# Replacing residues in a minibinder against an NmrA-like protein

The target is an NmrA-like domain-containing protein from Euphyllophyta.

Target sequence: MASAAGEGRSRVLVIGGTGYIGRFIVAASAREGHPTAVLVRDAAPADPAKAAVLQGFRDAGVAIVEGDMYDHESLVTAIKSADVVISAVGYQQLPDQTLIISAIKEVGHVKRFFPSEYGNDVDRNHAVEPAKTVFGGKARIRRAIEAEGIPYTYVSSNFFAGRFLRSLAQIGVTEPPTEKVLIMGDGNVKGVFTAEEDVGTYTIKAVDDPRTLNKILYLRPPSNTLSHNELVSLWEKKLGKTLERVYLPEDELLKKIQVVRAAECTTGNQPLCLVEGGPH

Starting binder: MTDLDIVRQAIRAFEQMLQAIISPSDAVDLLKDYFKKNPDLSDDAKEFAKELMKFFKEKFGNDDDDDDDDF

Modelled complex:
Amino acid sequence: MASAAGEGRSRVLVIGGTGYIGRFIVAASAREGHPTAVLVRDAAPADPAKAAVLQGFRDAGVAIVEGDMYDHESLVTAIKSADVVISAVGYQQLPDQTLIISAIKEVGHVKRFFPSEYGNDVDRNHAVEPAKTVFGGKARIRRAIEAEGIPYTYVSSNFFAGRFLRSLAQIGVTEPPTEKVLIMGDGNVKGVFTAEEDVGTYTIKAVDDPRTLNKILYLRPPSNTLSHNELVSLWEKKLGKTLERVYLPEDELLKKIQVVRAAECTTGNQPLCLVEGGPH
Amino acid sequence: MTDLDIVRQAIRAFEQMLQAIISPSDAVDLLKDYFKKNPDLSDDAKEFAKELMKFFKEKFGNDDDDDDDDF
Repeated sequence: MASAAGEGRSRVLVIGGTGYIGRFIVAASAREGHPTAVLVRDAAPADPAKAAVLQGFRDAGVAIVEGDMYDHESLVTAIKSADVVISAVGYQQLPDQTLIISAIKEVGHVKRFFPSEYGNDVDRNHAVEPAKTVFGGKARIRRAIEAEGIPYTYVSSNFFAGRFLRSLAQIGVTEPPTEKVLIMGDGNVKGVFTAEEDVGTYTIKAVDDPRTLNKILYLRPPSNTLSHNELVSLWEKKLGKTLERVYLPEDELLKKIQVVRAAECTTGNQPLCLVEGGPH
Repeated sequence: MTDLDIVRQAIRAFEQMLQAIISPSDAVDLLKDYFKKNPDLSDDAKEFAKELMKFFKEKFGNDDDDDDDDF
């Protein structure tokens, strides 16, 4: 039978831990009491923002391990001290996770690898280009992990709630709206929205959970399956006011872009006459 | 490909990339590169796509959580 929680907790190495989703995973690992390390190329960066992130990790008891995923020796050295490896590398590093796979295979004792996923299930979608190429790349990493016999967990969550709310900005406004919100289409397509902190928390809860071994972990709490309209309604409740919803279906977006192009062609001499032009 | 087809593909692919945890900024850049390099688009269609991607960049592409990290 399993011993009491907290005894001999798995040592966690996070690669990409200073990135957007990676920092939530690192924080959750430290909070859950795992010995936690983050692989970084520069442990003393000149950039104050990066230095502050690393200091926050140190304050939480996280070890900063200097190395480079593109330097095989340094990667193997970092992985030797870990029981679980979690990748949260960004888009440009996704295909290079084969370097992590090779290092895990060489080390030989890693009991769980989490590749950089955290979104929709890339094996079960009908993506169009260029998204299809991105999904295919992530799926190829899954197949490489499986082919090497590396124990894994794939974390599937959908949109991050914070990131989605920022993308509701109005035309010409870069802040979250307080009066008007643009909605692409009719706003009724549903998605699963998972808070970034919850992605971190549930990823870390899975590291020692035998039920997630060689499985896809779906983060799909029922209250978080929302349409765009429903998400705006939640935002309105937080604001204490109703926003005007401006729906921009495909044909209206087409017209808007065609109008912008026309205005750019004619803006040199007649700023006010552009509104009154044309026989239509 | 018509201008309307470009709009449809851009919207669908953008949402799909966000669902794959690609940042809004990276997703716009991927779409821009895809349309720019698409041999089946006329020069006029590529100019429409370029303008559409400027709109996406303005509305969605300024995402500070895409900051450079170690990896």

All structures and binding effects described here are computed predictions, not measurements.

## Mutant 1

The starting binder, our first template, gets histidine in place of Gln9, a helix 1 residue that hydrogen-bonds to the backbone of target Glu129. With this replacement, predicted binding improves. His9 keeps the bond and also rests against target Val128. The ring's added packing probably helps, even though binder Ile11 and Asp70 lose contacts. This mutant becomes the template.

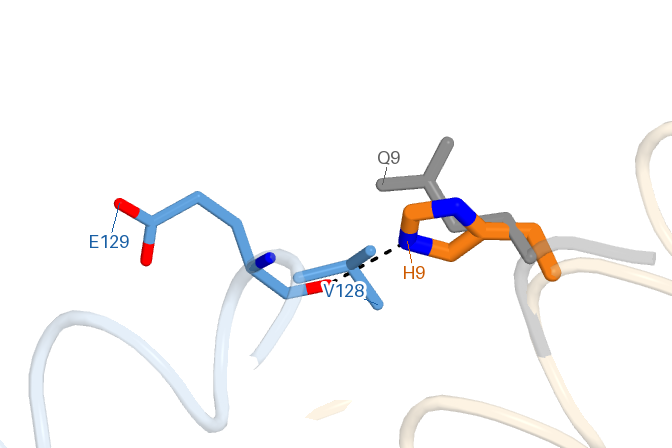
Histidine (orange) in place of Gln9 (gray), with target Val128 and Glu129 (blue). These views use one predicted model apiece and draw its polar contacts as dashes; the discussion ignores those that don't recur across predictions.

## Mutant 2

Leucine goes in place of Phe71, the binder's last residue, which nestles among target Ile15, Leu39, Arg41, Asp68 and Met69. The modeled binder holds the target about as firmly. Leu71 instead meets target Ile21, Ala88 and Tyr118 and forms new backbone hydrogen bonds, so the tail seems to compensate by repositioning. The template keeps Phe71.

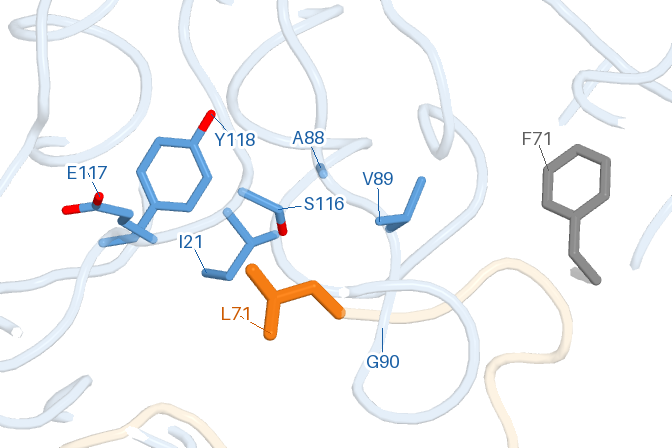
Leucine in place of Phe71, with the old binder overlaid on the new pose, near target Ile21, Ala88 and Tyr118.

## Mutant 3

Helix 3 takes leucine in place of Phe55 and isoleucine in place of Phe60. Phe55 lies against target Leu248, Leu253, Lys256 and Ile257, and Phe60 against target Ser167 and Met184. The predicted grip loosens greatly. The binder shifts, with Leu55 only grazing target Ile257 and Ile60 grazing target Ile171. The smaller side chains probably cannot cover this largely nonpolar surface, though their effects are not separated.

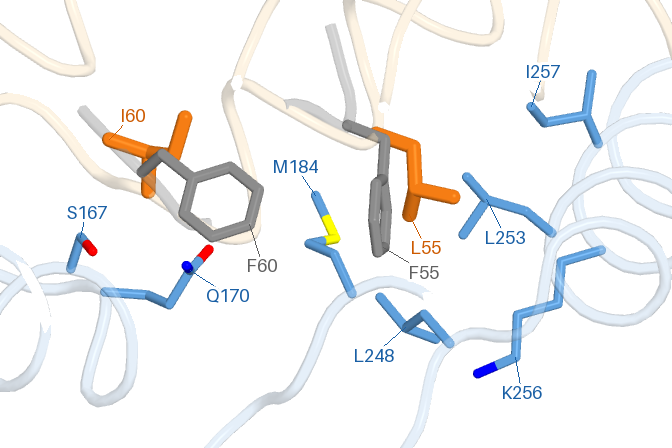
Leucine and isoleucine in place of Phe55 and Phe60, near target Met184, Leu253 and Ile257.

## Mutant 4

Binder Arg12, in helix 1, hydrogen-bonds to the backbone of target His126 and leans on Val128. Glycine in its place is expected to weaken binding severely. No reliable bound structure emerges. Glycine removes the side chain and favors helices poorly, and either could be responsible.

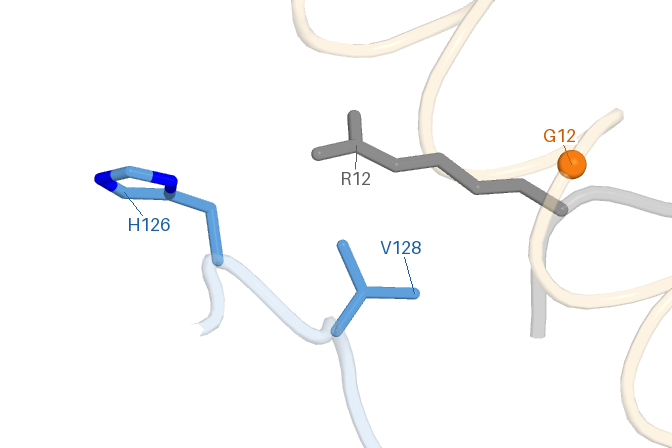
Glycine in place of Arg12, overlaid on the earlier pose, with target His126 and Val128.

## Mutant 5

Here the model has valine in place of Leu30 and lysine in place of Asp66. Leu30, in helix 2, touches target Tyr91 and Pro130, while Asp66, in the tail, touches target Lys50 near the like-charged Asp47. The pair appears to impair binding greatly.

Val30 retains those neighbors and adds target Val134, but Lys66 finds no steady partner. The binder shifts, gaining some packing while His9 and Gln16 lose hydrogen bonds to target Glu129 and His126. That disturbance may explain the decline, and either replacement could cause it.

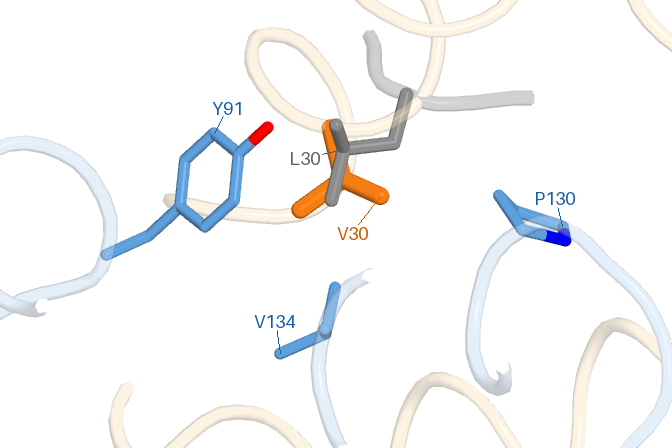
Valine in place of Leu30, with target Tyr91, Pro130 and Val134.

## Mutant 6

Binder Ala13, in helix 1, just brushes the target stretch from Val128 to Ala131. When leucine is introduced in its place, predicted binding declines sharply. The binder can no longer be placed with confidence. Alanine's light contact probably reflects a tight space with no room for leucine.

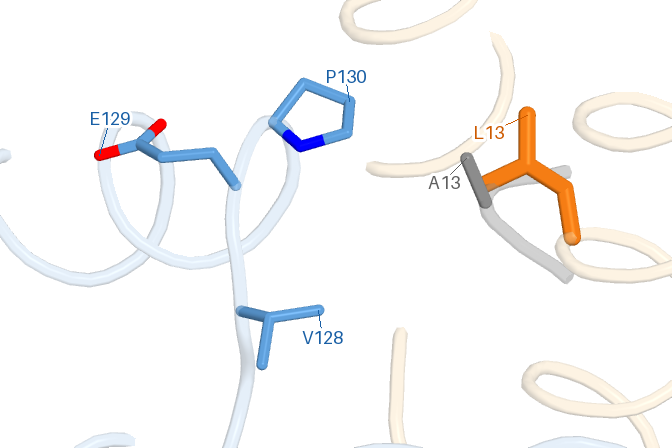
Leucine in place of Ala13, with target Val128, Glu129 and Pro130.

## Mutant 7

This mutant has phenylalanine in place of Gln16 and glutamate in place of Ser23. Gln16, in helix 1, hydrogen-bonds to the target backbone at His126 and Val128 and touches Ala127. Ser23, in the following loop, skims target Arg163. The binder is predicted to hold far less firmly, and has no dependable pose. Phenylalanine's inability to make glutamine's bonds is a plausible cause, but Glu23 may contribute.

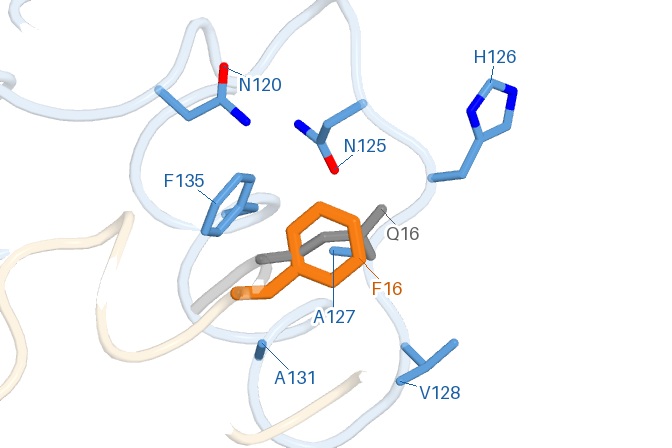
Phenylalanine in place of Gln16, near target His126, Ala127 and Val128.

## Mutant 8

The binder is altered by lysine in place of Ala20, which ends helix 1 against target Phe135, its backbone hydrogen-bonded to target Lys138. The predicted grip becomes much looser, and no convincing complex forms. A long, charged side chain probably fits poorly against an aromatic ring with another lysine nearby.

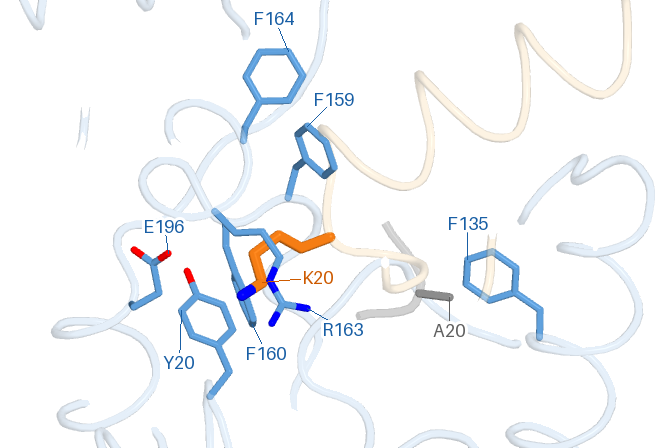
Lysine in place of Ala20, overlaid on the earlier pose, near target Phe135, Phe159, Phe160 and Arg163.

## Mutant 9

Binder Met17, in helix 1, sits on target Pro130 and Ala131, while Lys59, in helix 3, hardly reaches target Ser167 and Ala169. Leucine in place of Met17, with asparagine in place of Lys59, is expected to improve binding.

Leu17 keeps methionine's contacts and adds target Val134, and Asn59 settles against target Leu182. Better packing at either site could account for the gain. Both replacements join His9 in the template.

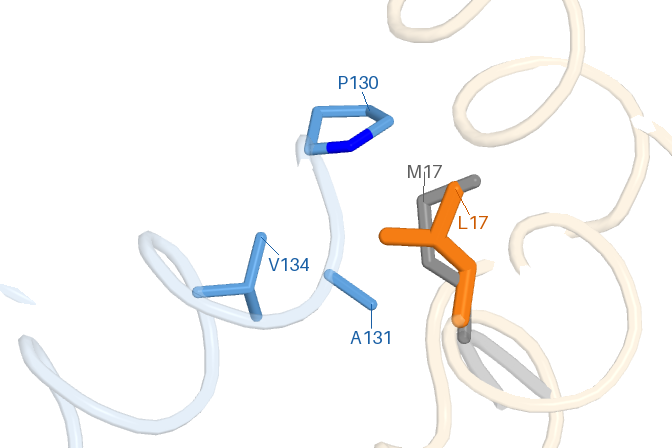
Leucine in place of Met17, with target Pro130, Ala131 and Val134.

## Mutant 10

What is modeled here is tryptophan in place of Leu30, which in this template touches target Tyr91. It appears to impair binding severely, leaving no trustworthy pose. The double ring is probably too bulky for a site that suits leucine's shape.

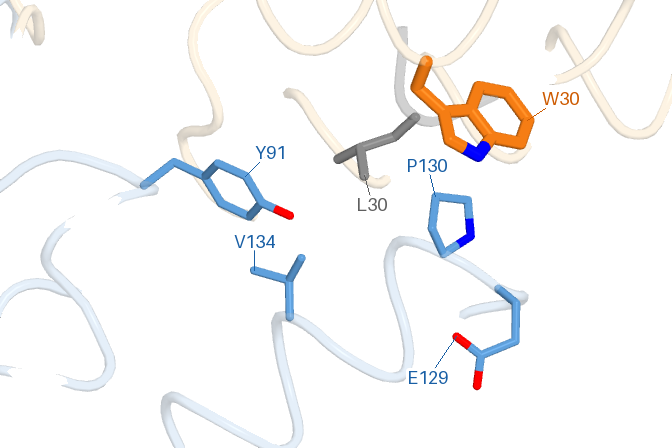
Tryptophan in place of Leu30, near target Tyr91, Pro130 and Val134.

## Mutant 11

Binder Asp3, early in helix 1, makes glancing contact with target Leu254 and Gln258. When glutamate is introduced in its place, predicted binding holds steady. Glu3 hydrogen-bonds to target Gln258 and forms a salt bridge with Arg261, but also meets target Glu276, whose like charge may cancel the benefit. Asp3 stays.

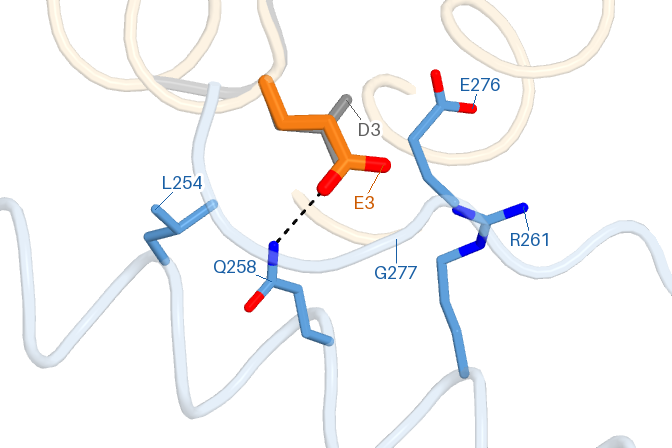
Glutamate in place of Asp3, near target Gln258, Arg261 and Glu276.

## Mutant 12

Binder Arg8, in helix 1, lies along target Glu250 and forms a salt bridge with it. With lysine in its place, the modeled binder holds about as firmly. Lys8 keeps the packing without the bridge, suggesting that the bridge adds little. The template is unchanged.

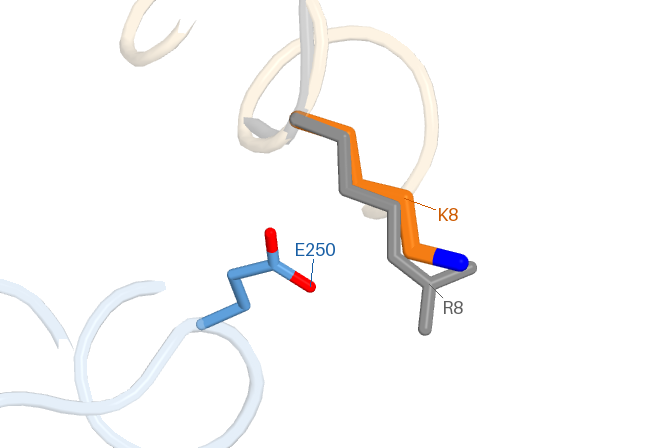
Lysine in place of Arg8, with target Glu250.

## Mutant 13

The binder receives glutamine in place of Arg12 and methionine in place of Phe56. Arg12 still engages target His126 and Val128, while Phe56, in helix 3, scarcely meets target Leu253. The predicted grip stays much as it was.

Gln12 loses the His126 bond but stays against Val128, and Met56 reaches target Met184. Set beside the glycine result, this suggests that position 12 needs a helix-friendly side chain against Val128, although Met56 or new contacts elsewhere could mask a cost. Neither replacement is kept.

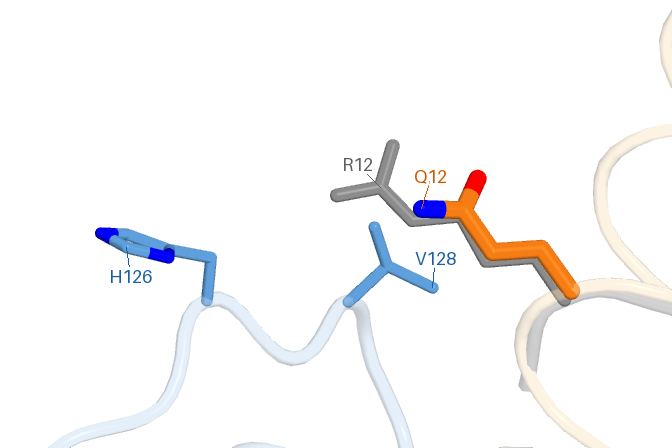
Glutamine in place of Arg12, with target His126 and Val128.

## Mutant 14

Binder Ala20 contacts target Phe135 and Lys138, while Asp66 now has no steady partner. Valine in place of each is expected to leave binding about as is.

Val20 touches target Tyr91, Val134 and Phe135, and Val66 touches target Tyr20 and Arg23, but backbone hydrogen bonds to target Lys138 and Asn120 disappear. Gains and losses may balance. Position 20 seems to accept a modest nonpolar group more readily than lysine. The template stands.

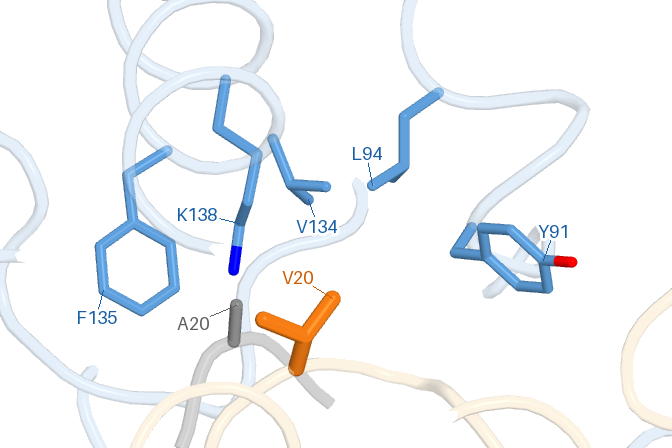
Valine in place of Ala20, near target Tyr91, Val134, Phe135 and Lys138.

## Mutant 15

This model carries isoleucine in place of Ala13 and aspartate in place of Phe48. Ala13 skirts target Val128 through Ala131, and Phe48, in helix 3, covers target Leu254, Ile257 and Arg261. The combination appears to impair binding greatly, and the pose is uncertain. Crowding at position 13 would echo the leucine result, but putting a charge against nonpolar residues could also hurt.

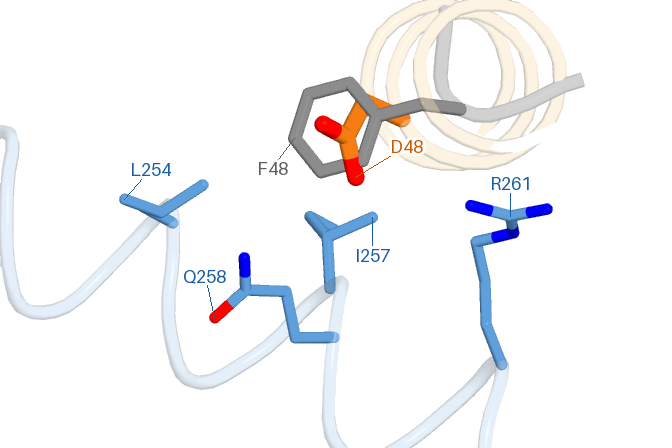
Aspartate in place of Phe48, overlaid on the earlier pose, near target Leu254, Ile257 and Arg261.

## Mutant 16

Methionine returns in place of Leu17, alongside asparagine in place of Phe60. Leu17 touches target Pro130, Ala131 and Val134, and Phe60 spans target Ser167, Leu168, Leu182 and Met184. When both replacements enter the template, predicted binding declines steeply.

Met17 loses Val134, Asn60 touches only target Gly172, and binder Phe71 lets go of target Val89 and Gly90. Losing the Phe60 ring is a likely factor, as in mutant 3, but neither mutant isolates it.

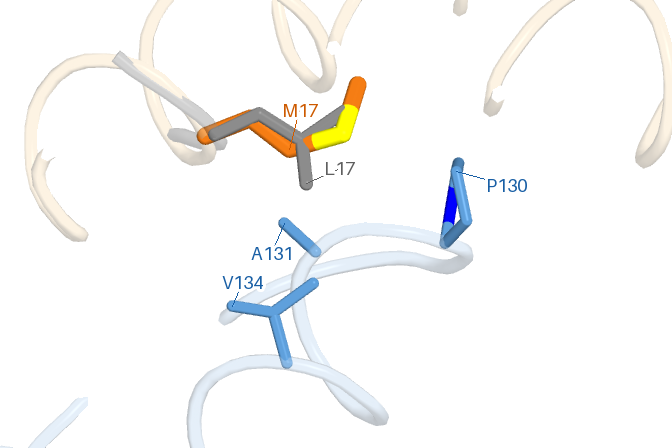
Methionine in place of Leu17, with target Pro130, Ala131 and Val134.

## Mutant 17

Binder Glu51, in helix 3, rests on target Ile257, Val260 and Arg261, near the like-charged Glu264. With valine in its place, the binder is predicted to hold about as firmly. Val51 preserves the packing and removes the charge, so any repulsion was probably minor. Glu51 stays.

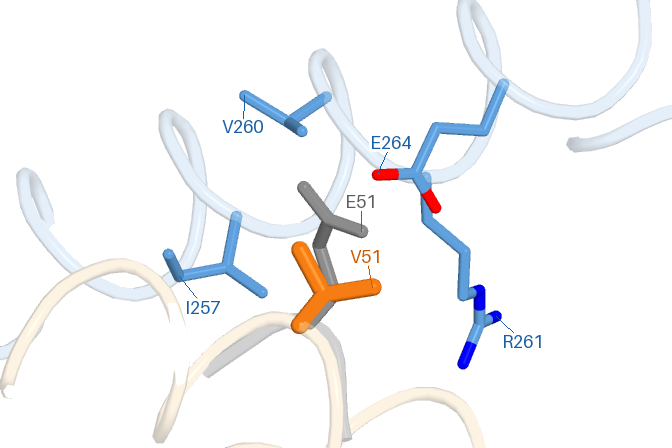
Valine in place of Glu51, with target Ile257, Val260, Arg261 and Glu264.

## What the predictions favor

The best design is mutant 9, carrying His9, Leu17 and Asn59, and its predicted binding is far better than the starting binder's.

Final binder: MTDLDIVRHAIRAFEQLLQAIISPSDAVDLLKDYFKKNPDLSDDAKEFAKELMKFFKENFGNDDDDDDDDF

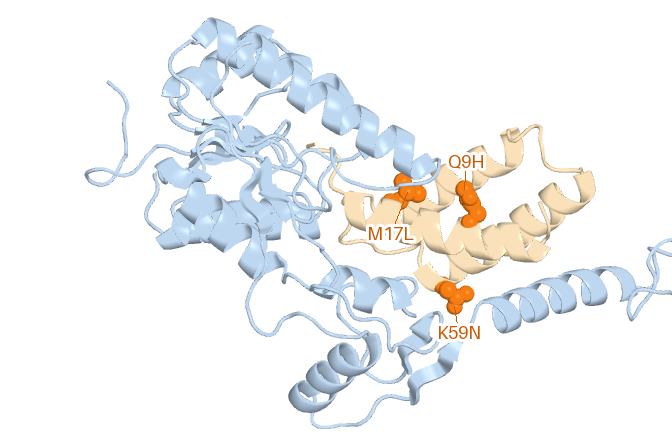
The final complex, with the target pale blue, the binder pale orange and side chains that differ from the start as orange spheres.

The predictions favor a first helix fitted closely to the target from His126 to Phe135. On the binder, that means histidine at 9, alanine at 13, a side chain such as arginine or glutamine at 12, and a small nonpolar residue at 20. Hydrogen-bonding Gln16 and nonpolar Leu17 also look useful, though they are only changed in pairs. In helix 2, leucine fares best at 30.

In helix 3, paired replacements favor keeping phenylalanine at 48, 55 and 60, over the nonpolar target patches around Ile257 and Met184, with asparagine fitting at 59. Binder positions 3, 8, 51 and 71 tolerate the replacements tried, and adjusting peripheral charges brings no clear predicted gain. The changes to avoid are glycine at 12, bulk at 13, lysine at 20, tryptophan at 30 and, probably, removing those helix 3 rings.